The starting design was a 93-residue helical minibinder directed at the acyl carrier protein of Rhizobium, and it had no well-defined place on its target. All structures and effects on binding described here were predicted by computer, and none was measured at the bench.

Target sequence: MNSSTLESVKDVIAETLEINDRGRIANPSTPLFGNLPELDSFAVLSLAAALEARFGIKIDDDDFSAELFETVGSIASFVDLHRPKADVAVG

Starting binder sequence: ESRFARIVEELREEGRPEFEEFFKELPKKATPEQRQKIFAAFLRAFAKGGKSAEEIVEEMLEELLEEDPDLRERFEKFAKRFFKRLREKAAAQ

Modelled complex:
């Protein structure tokens, strides 16, 4: 379950930043913020938009932070927590 | 509608060439740590909710002044051109 979200997040990151070498972002602990040249101020806005569109989530001002974009895993955790789930168990 | 997409389009059309040029110059002179500080200042200013591009850049300038005055000087030149272009484009709408 979480692995599906992680792989989808990697796809969005690679597509948005035009990264051909998926090995560069394969590990969930892979640092992004400040460590990945492709992720500049414009790219982070594009990535946020792509995440919202791909997963049907909304990134509020409180969520739009350096912590969110710290690693591949931090993005994946946010997406997994906020993406629409089929079920009502969340309560 | 994604507010991020709207802002990207705004910056892309009027400010992105100059802003992109600034970020191309930064890698030549900036450490990864300096890039992180600039990026963090950008995210923080943006996350405060709808502040003007000028306010975002002013916060970035203040952070650079404390860390690296030479980078601040270069960023300041870009900021003056960037806001002039943004103002002109907004008036045209």
């Amino acid at each position: 379950m979480n692995s599906s979200t992680l792989e989808s997040v990697k796809d969005v990151i690679a597509e948005t930043l035009e990264i051909n070498d998926r090995g560069r972002i394969a590990n969930p602990s892979t640092p992004l913020f400040g460590n990945l040249p492709e992720l500049d101020s414009f790219a982070v806005l594009s990535l946020a938009a792509a995440l919202e569109a791909r997963f049907g989530i909304k990134i509020d001002d409180d969520d739009f932070s350096a912590e969110l974009f710290e690693t591949v895993g931090s993005i994946a955790s946010f997406v997994d927590l906020h993406r629409p789930k089929a079920d009502v168990a969340v309560g | 509608e994604s507010r991020f997409a709207r802002i990207v389009e705004e910056l892309r059309e009027e400010g992105r060439p100059e802003f992109e040029e600034f970020f191309k110059e930064l890698p030549k002179k900036a450490t990864p740590e300096q890039r992180q500080k600039i990026f963090a200042a950008f995210l923080r200013a943006f996350a405060k909710g709808g502040k003007s591009a000028e306010e975002i850049v002013e916060e970035m300038l203040e952070e650079l002044l404390e860390e690296d005055p030479d980078l601040r000087e270069r960023f300041e030149k870009f900021a003056k051109r960037f806001f002039k272009r943004l103002r002109e484009k907004a008036a045209a709408q």

The first design, V8W+F39R, ranked lower than the start. It put a bulky ring in the binder's first helix and a charge in place of a ring in the third. Neither version docked convincingly, so contacts could not explain the drop, and the start remained the baseline.

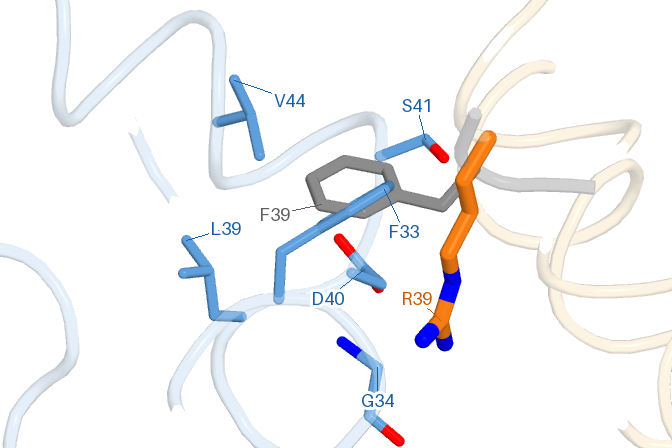
F39R near target F33, L39, D40 and V44, with the old side chain in gray, the new one in orange and target residues in blue. Here and below, any dashes link polar atoms that lie close in one sampled model; the text goes by what most predictions agree on, which may be fewer bonds.

V8R+F46L left predicted affinity about where it was. With arginine in the first helix and a smaller hydrophobic residue in the third, the binder's position was still uncertain. Neither change was kept.

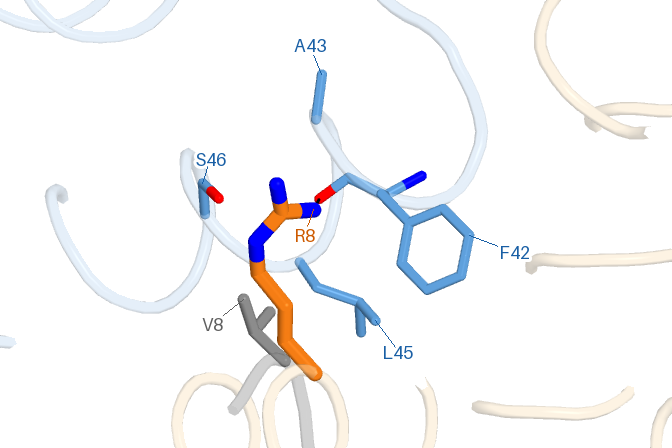
V8R beside target F42, A43, L45 and S46.

R16G+F39W ranked higher and became the baseline. The binder now had a defined pose, with W39 in its third helix lying against target F33, L39, D40, V44 and F69. An indole offers a broad face to such a largely hydrophobic patch, so W39 was the likelier contributor. G16 made no consistent contact, although a more flexible loop could have helped indirectly.

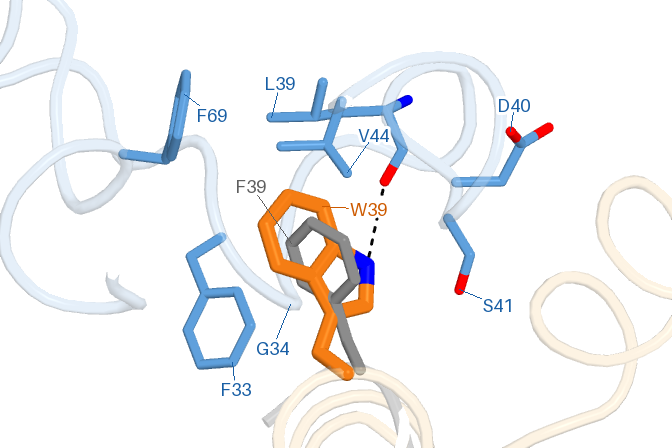
F39W among target F33, L39, D40, V44 and F69.

Predicted affinity was lower with R12Y+K24F. In the baseline, R12 of the first helix had rested on target F42, while K24 of the second only grazed target D40. With rings replacing both flexible, charged side chains, the pose became uncertain again. The pair was dropped, with no way to apportion the blame.

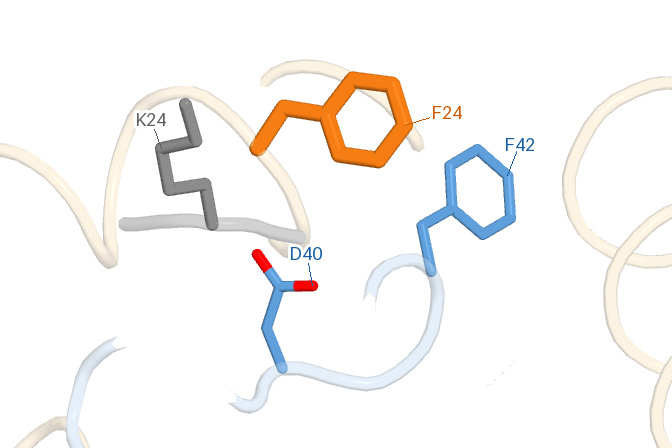
K24F with target D40 and F42.

V8R+A40S was predicted to be helpful and was carried forward. Binder V8 had touched target F42 and L45. Arginine preserved those contacts and reached on to hydrogen-bond with target S46, as suits a long aliphatic stem with a polar tip. Binder position 40 merely traded a glancing contact with target F33 for one with A66. That pointed to R8, though V8R had brought no gain alongside F46L in the undocked start, so its value may have depended on an established pose.

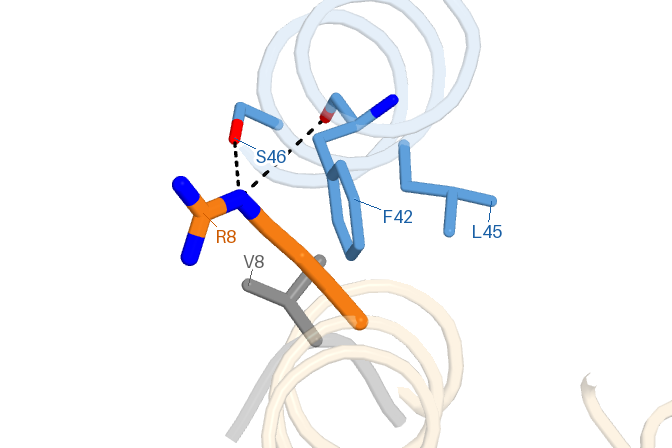
V8R against target F42, L45 and S46.

R12M+P27L+F42Y+F46L ranked far higher and became the new baseline. In the third helix, binder F42 had lain against target S41 and V44; tyrosine gave up V44 but added a hydrogen bond to the backbone of S41. Binder L46 kept the old phenylalanine's contacts with target L45 and F64, and M12 stayed on target F42, now without a charge. L27 had no regular partner, though replacing proline may have steadied the second helix.

Elsewhere, binder I7 gained contact with target L45 and binder F19 with target S41, while binder E20 came close to the like-charged target D40. The interface seemed to have settled more snugly, but no single change could be given the credit.

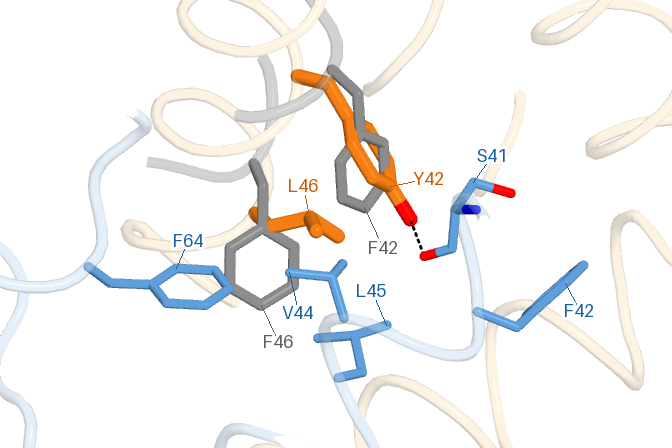
F42Y and F46L with target S41, F42, V44, L45 and F64.

R6E+E21A was predicted to be harmless, but offered no gain and was not kept. Neither position, in the first and second helices respectively, engaged the target before or after, which probably explained why reversing one charge and removing another mattered so little. Binder E20 lost its contact with target F42 at no evident cost.

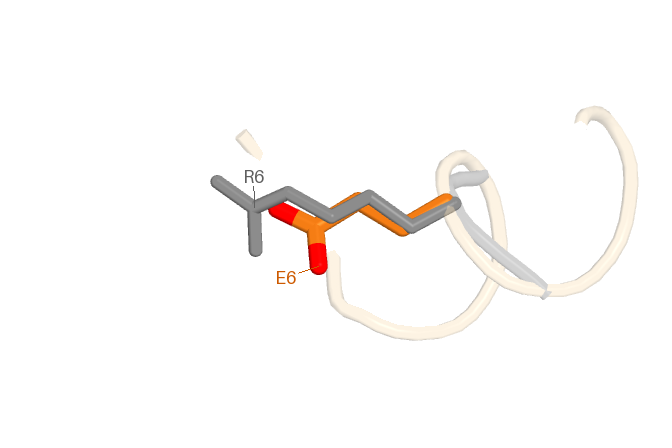
R6E, with no target residue near enough to be drawn.

With F4L+Q36Y, predicted affinity was far lower, and the baseline stood. F4, in the binder's first helix, had nestled among target L45, A48, A49, E52, I59 and F64, whereas Q36 in the third only brushed A66 and E67. The variant could no longer be placed reliably. Leucine may have underfilled the mostly hydrophobic site that the ring had occupied, although a bulky tyrosine at the rim could also have interfered.

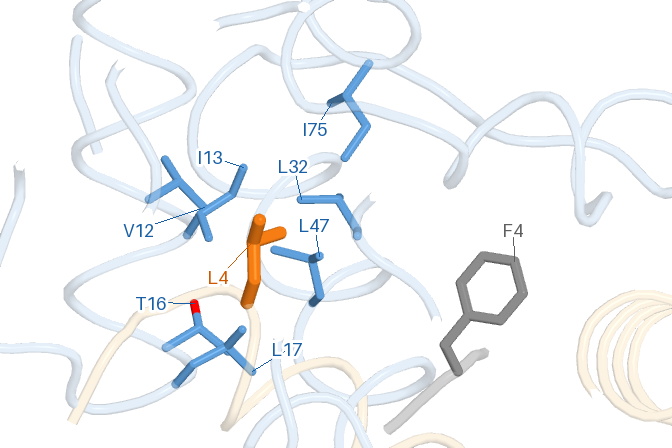
F4L, with the variant laid onto the earlier design's pose, shown with target V12, I13, T16, L17, L32, L47 and I75.

F19I+L43Y also ranked far lower and was discarded. F19 in the second helix had spanned target S41 and F42, but isoleucine reached only F42. In the third helix, Y43 retained the leucine's partners, target V44, F64, S65, A66 and F69, and added F33. Meanwhile binder R35 lost target G34 and binder W39 lost target V44. The larger ring may have been wedging its neighbors away, so an added contact need not have meant a better fit.

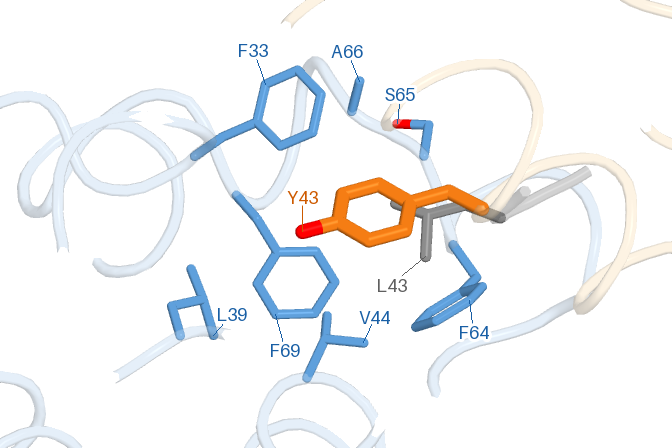
L43Y among target F33, V44, F64, S65, A66 and F69.

S2D+R8N+L11V+A47V was predicted to be very harmful and was rejected. Binder S2, near the N terminus, had touched target A49 and hydrogen-bonded to E52, where aspartate would be expected to meet repulsion. R8 had bonded to target S46 and the backbone of F42, probably beyond an asparagine's reach. L11 had leaned on target F42, and the small A47 had fitted against target D61 and F64. With all four altered the pose was no longer dependable, and their separate costs were unknown.

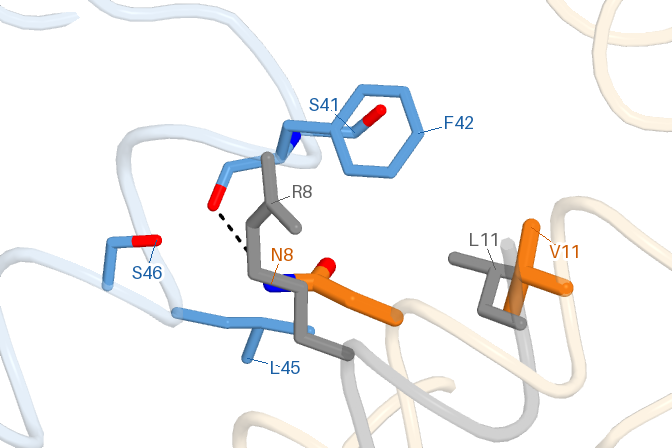
R8N and L11V near target S41, F42, L45 and S46.

Q36R+K51R made no real difference to the ranking and was not adopted. Arginine at binder position 36 gave up the faint contacts with target A66 and E67, forming no salt bridge with the glutamate. Position 51, in a binder loop, stayed clear of the target with either basic residue.

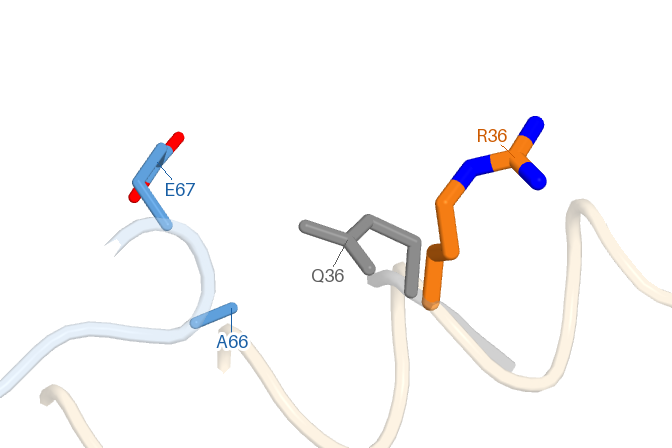
Q36R near target A66 and E67.

L11W+W39L ranked lower than the baseline, which was retained. Binder W11 touched target F42 just as leucine had. Binder W39, however, had covered target F33, D40, S41 and V44, and its smaller replacement reached only F33 and G34. Binder P17 and L43 picked up target F42 and F33 respectively, but F19 lost target S41, L43 lost F69 and L46 lost F64. This fitted the idea that the broad indole helped seat the third helix, though extra bulk at position 11 could also have shifted the binder.

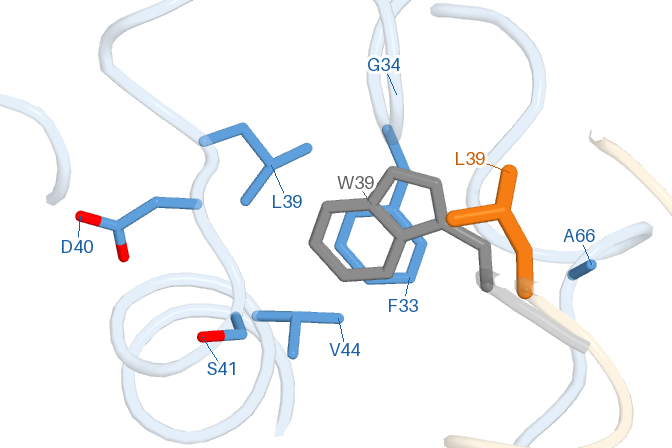
W39L with target F33, G34, D40, S41 and V44.

S2R+I7Y+R8L+R35F gave a much lower predicted affinity and was set aside. Binder S2 and R8 had supplied hydrogen bonds, I7 had met target L45, and R35 in the third helix had lain along target F33 and G34. The variant had no trustworthy pose. Leucine could not have made the hydrogen bonds of R8, and tyrosine might have crowded target L45, but neither explanation was tested alone.

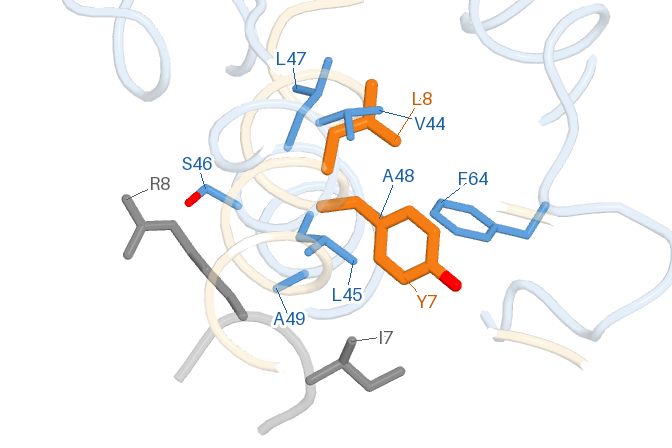
R8L and I7Y, with the variant laid onto the earlier design's pose, near target V44, L45, S46, A49 and F64.

R3Q+F19Y fell far below the baseline in the ranking and was not kept. R3, in the binder's first helix, had formed a salt bridge with target D61 and a hydrogen bond to the backbone of I59. The shorter, neutral glutamine only skimmed both residues. Binder Y19 held on to target F42 but lost S41, as isoleucine had. Either the missing charge pair or the altered fit at position 19 could have accounted for the drop.

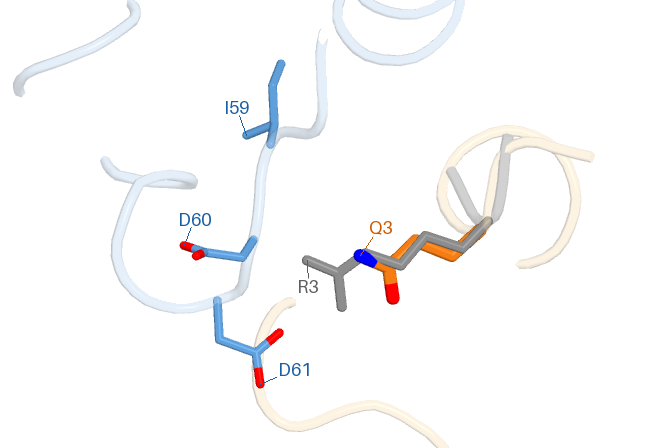
R3Q beside target I59, D60 and D61.

For E20R+Q36R, predicted affinity was essentially unchanged, and the baseline stayed. E20, in the binder's second helix, had sat close to the negative charge of target D40, and arginine turned that into a salt bridge while still touching target F42. However, the glutamate's hydrogen bonds to target S41 and its backbone disappeared, so gain and loss may have cancelled. Binder R36 again found no lasting partner.

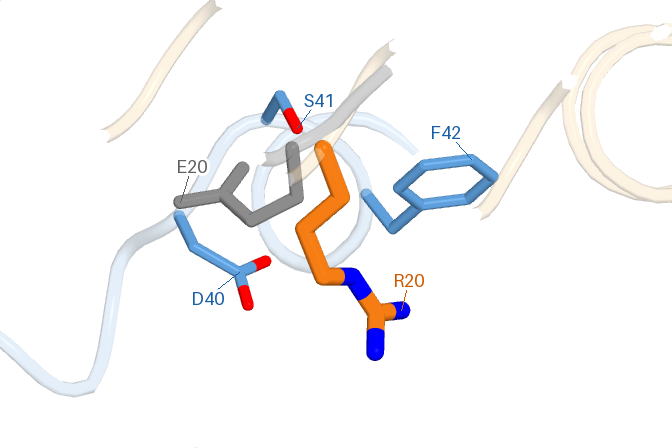
E20R with target D40, S41 and F42.

R8K+L43W ranked far lower and was rejected. Binder K8 preserved the contacts with target F42 and L45 and the hydrogen bond to S46, but not the bond to the F42 backbone. Binder W43, like the earlier tyrosine, added target F33 to the leucine's partners, and binder R35 again lost target G34. Binder Q36 gained contact with target F33, while R3 lost its bond to the target I59 backbone. The recurring pattern suggested crowding at position 43, though lysine may have shared the blame.

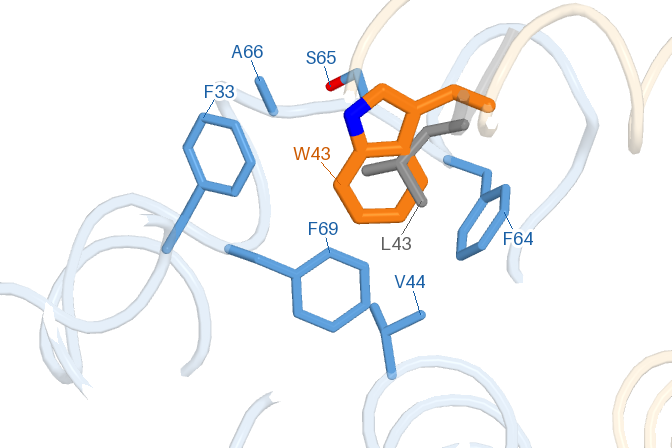
L43W among target F33, V44, F64, S65, A66 and F69.

The best design was therefore the baseline established in the sixth round, carrying V8R+R12M+R16G+P27L+F39W+A40S+F42Y+F46L. It ranked far higher than the start and had a confidently predicted interface.

Final binder sequence: ESRFARIREELMEEGGPEFEEFFKELLKKATPEQRQKIWSAYLRALAKGGKSAEEIVEEMLEELLEEDPDLRERFEKFAKRFFKRLREKAAAQ

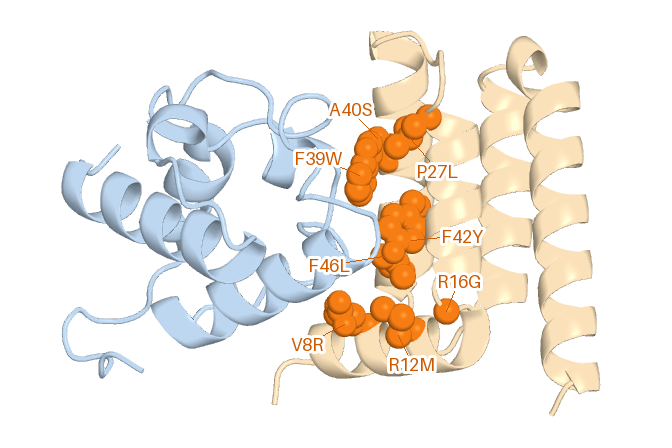
The final complex, with the target in pale blue, the binder in pale orange and side chains that differ from the start as orange spheres.

Because changes always came in groups, the preferences at individual positions remained inferences. The predictions favored a binder that covered the hydrophobic surface around target F42, V44, L45 and F64 with closely fitting side chains. In the binder's first helix, that meant phenylalanine at position 4, with I7, L11 and M12 over target L45 and F42. The second helix contributed F19 across target S41 and F42. The third offered a broad tryptophan at 39 toward target F33 and V44, leucines at 43 and 46, and a small alanine at 47 by target F64.

Around that core, the predictions favored polar groups with the reach to meet specific partners: binder S2 to target E52, R3 to target D61 and the I59 backbone, R8 to target S46 and the F42 backbone, and Y42 to the target S41 backbone. Charge changes at binder positions 6, 20, 21 and 36 were tolerated but bought nothing. The changes to avoid, judging by the designs that ranked lower, were shrinking binder F4 or W39, replacing F19, shortening R3 or R8, and putting an aromatic ring in place of L43.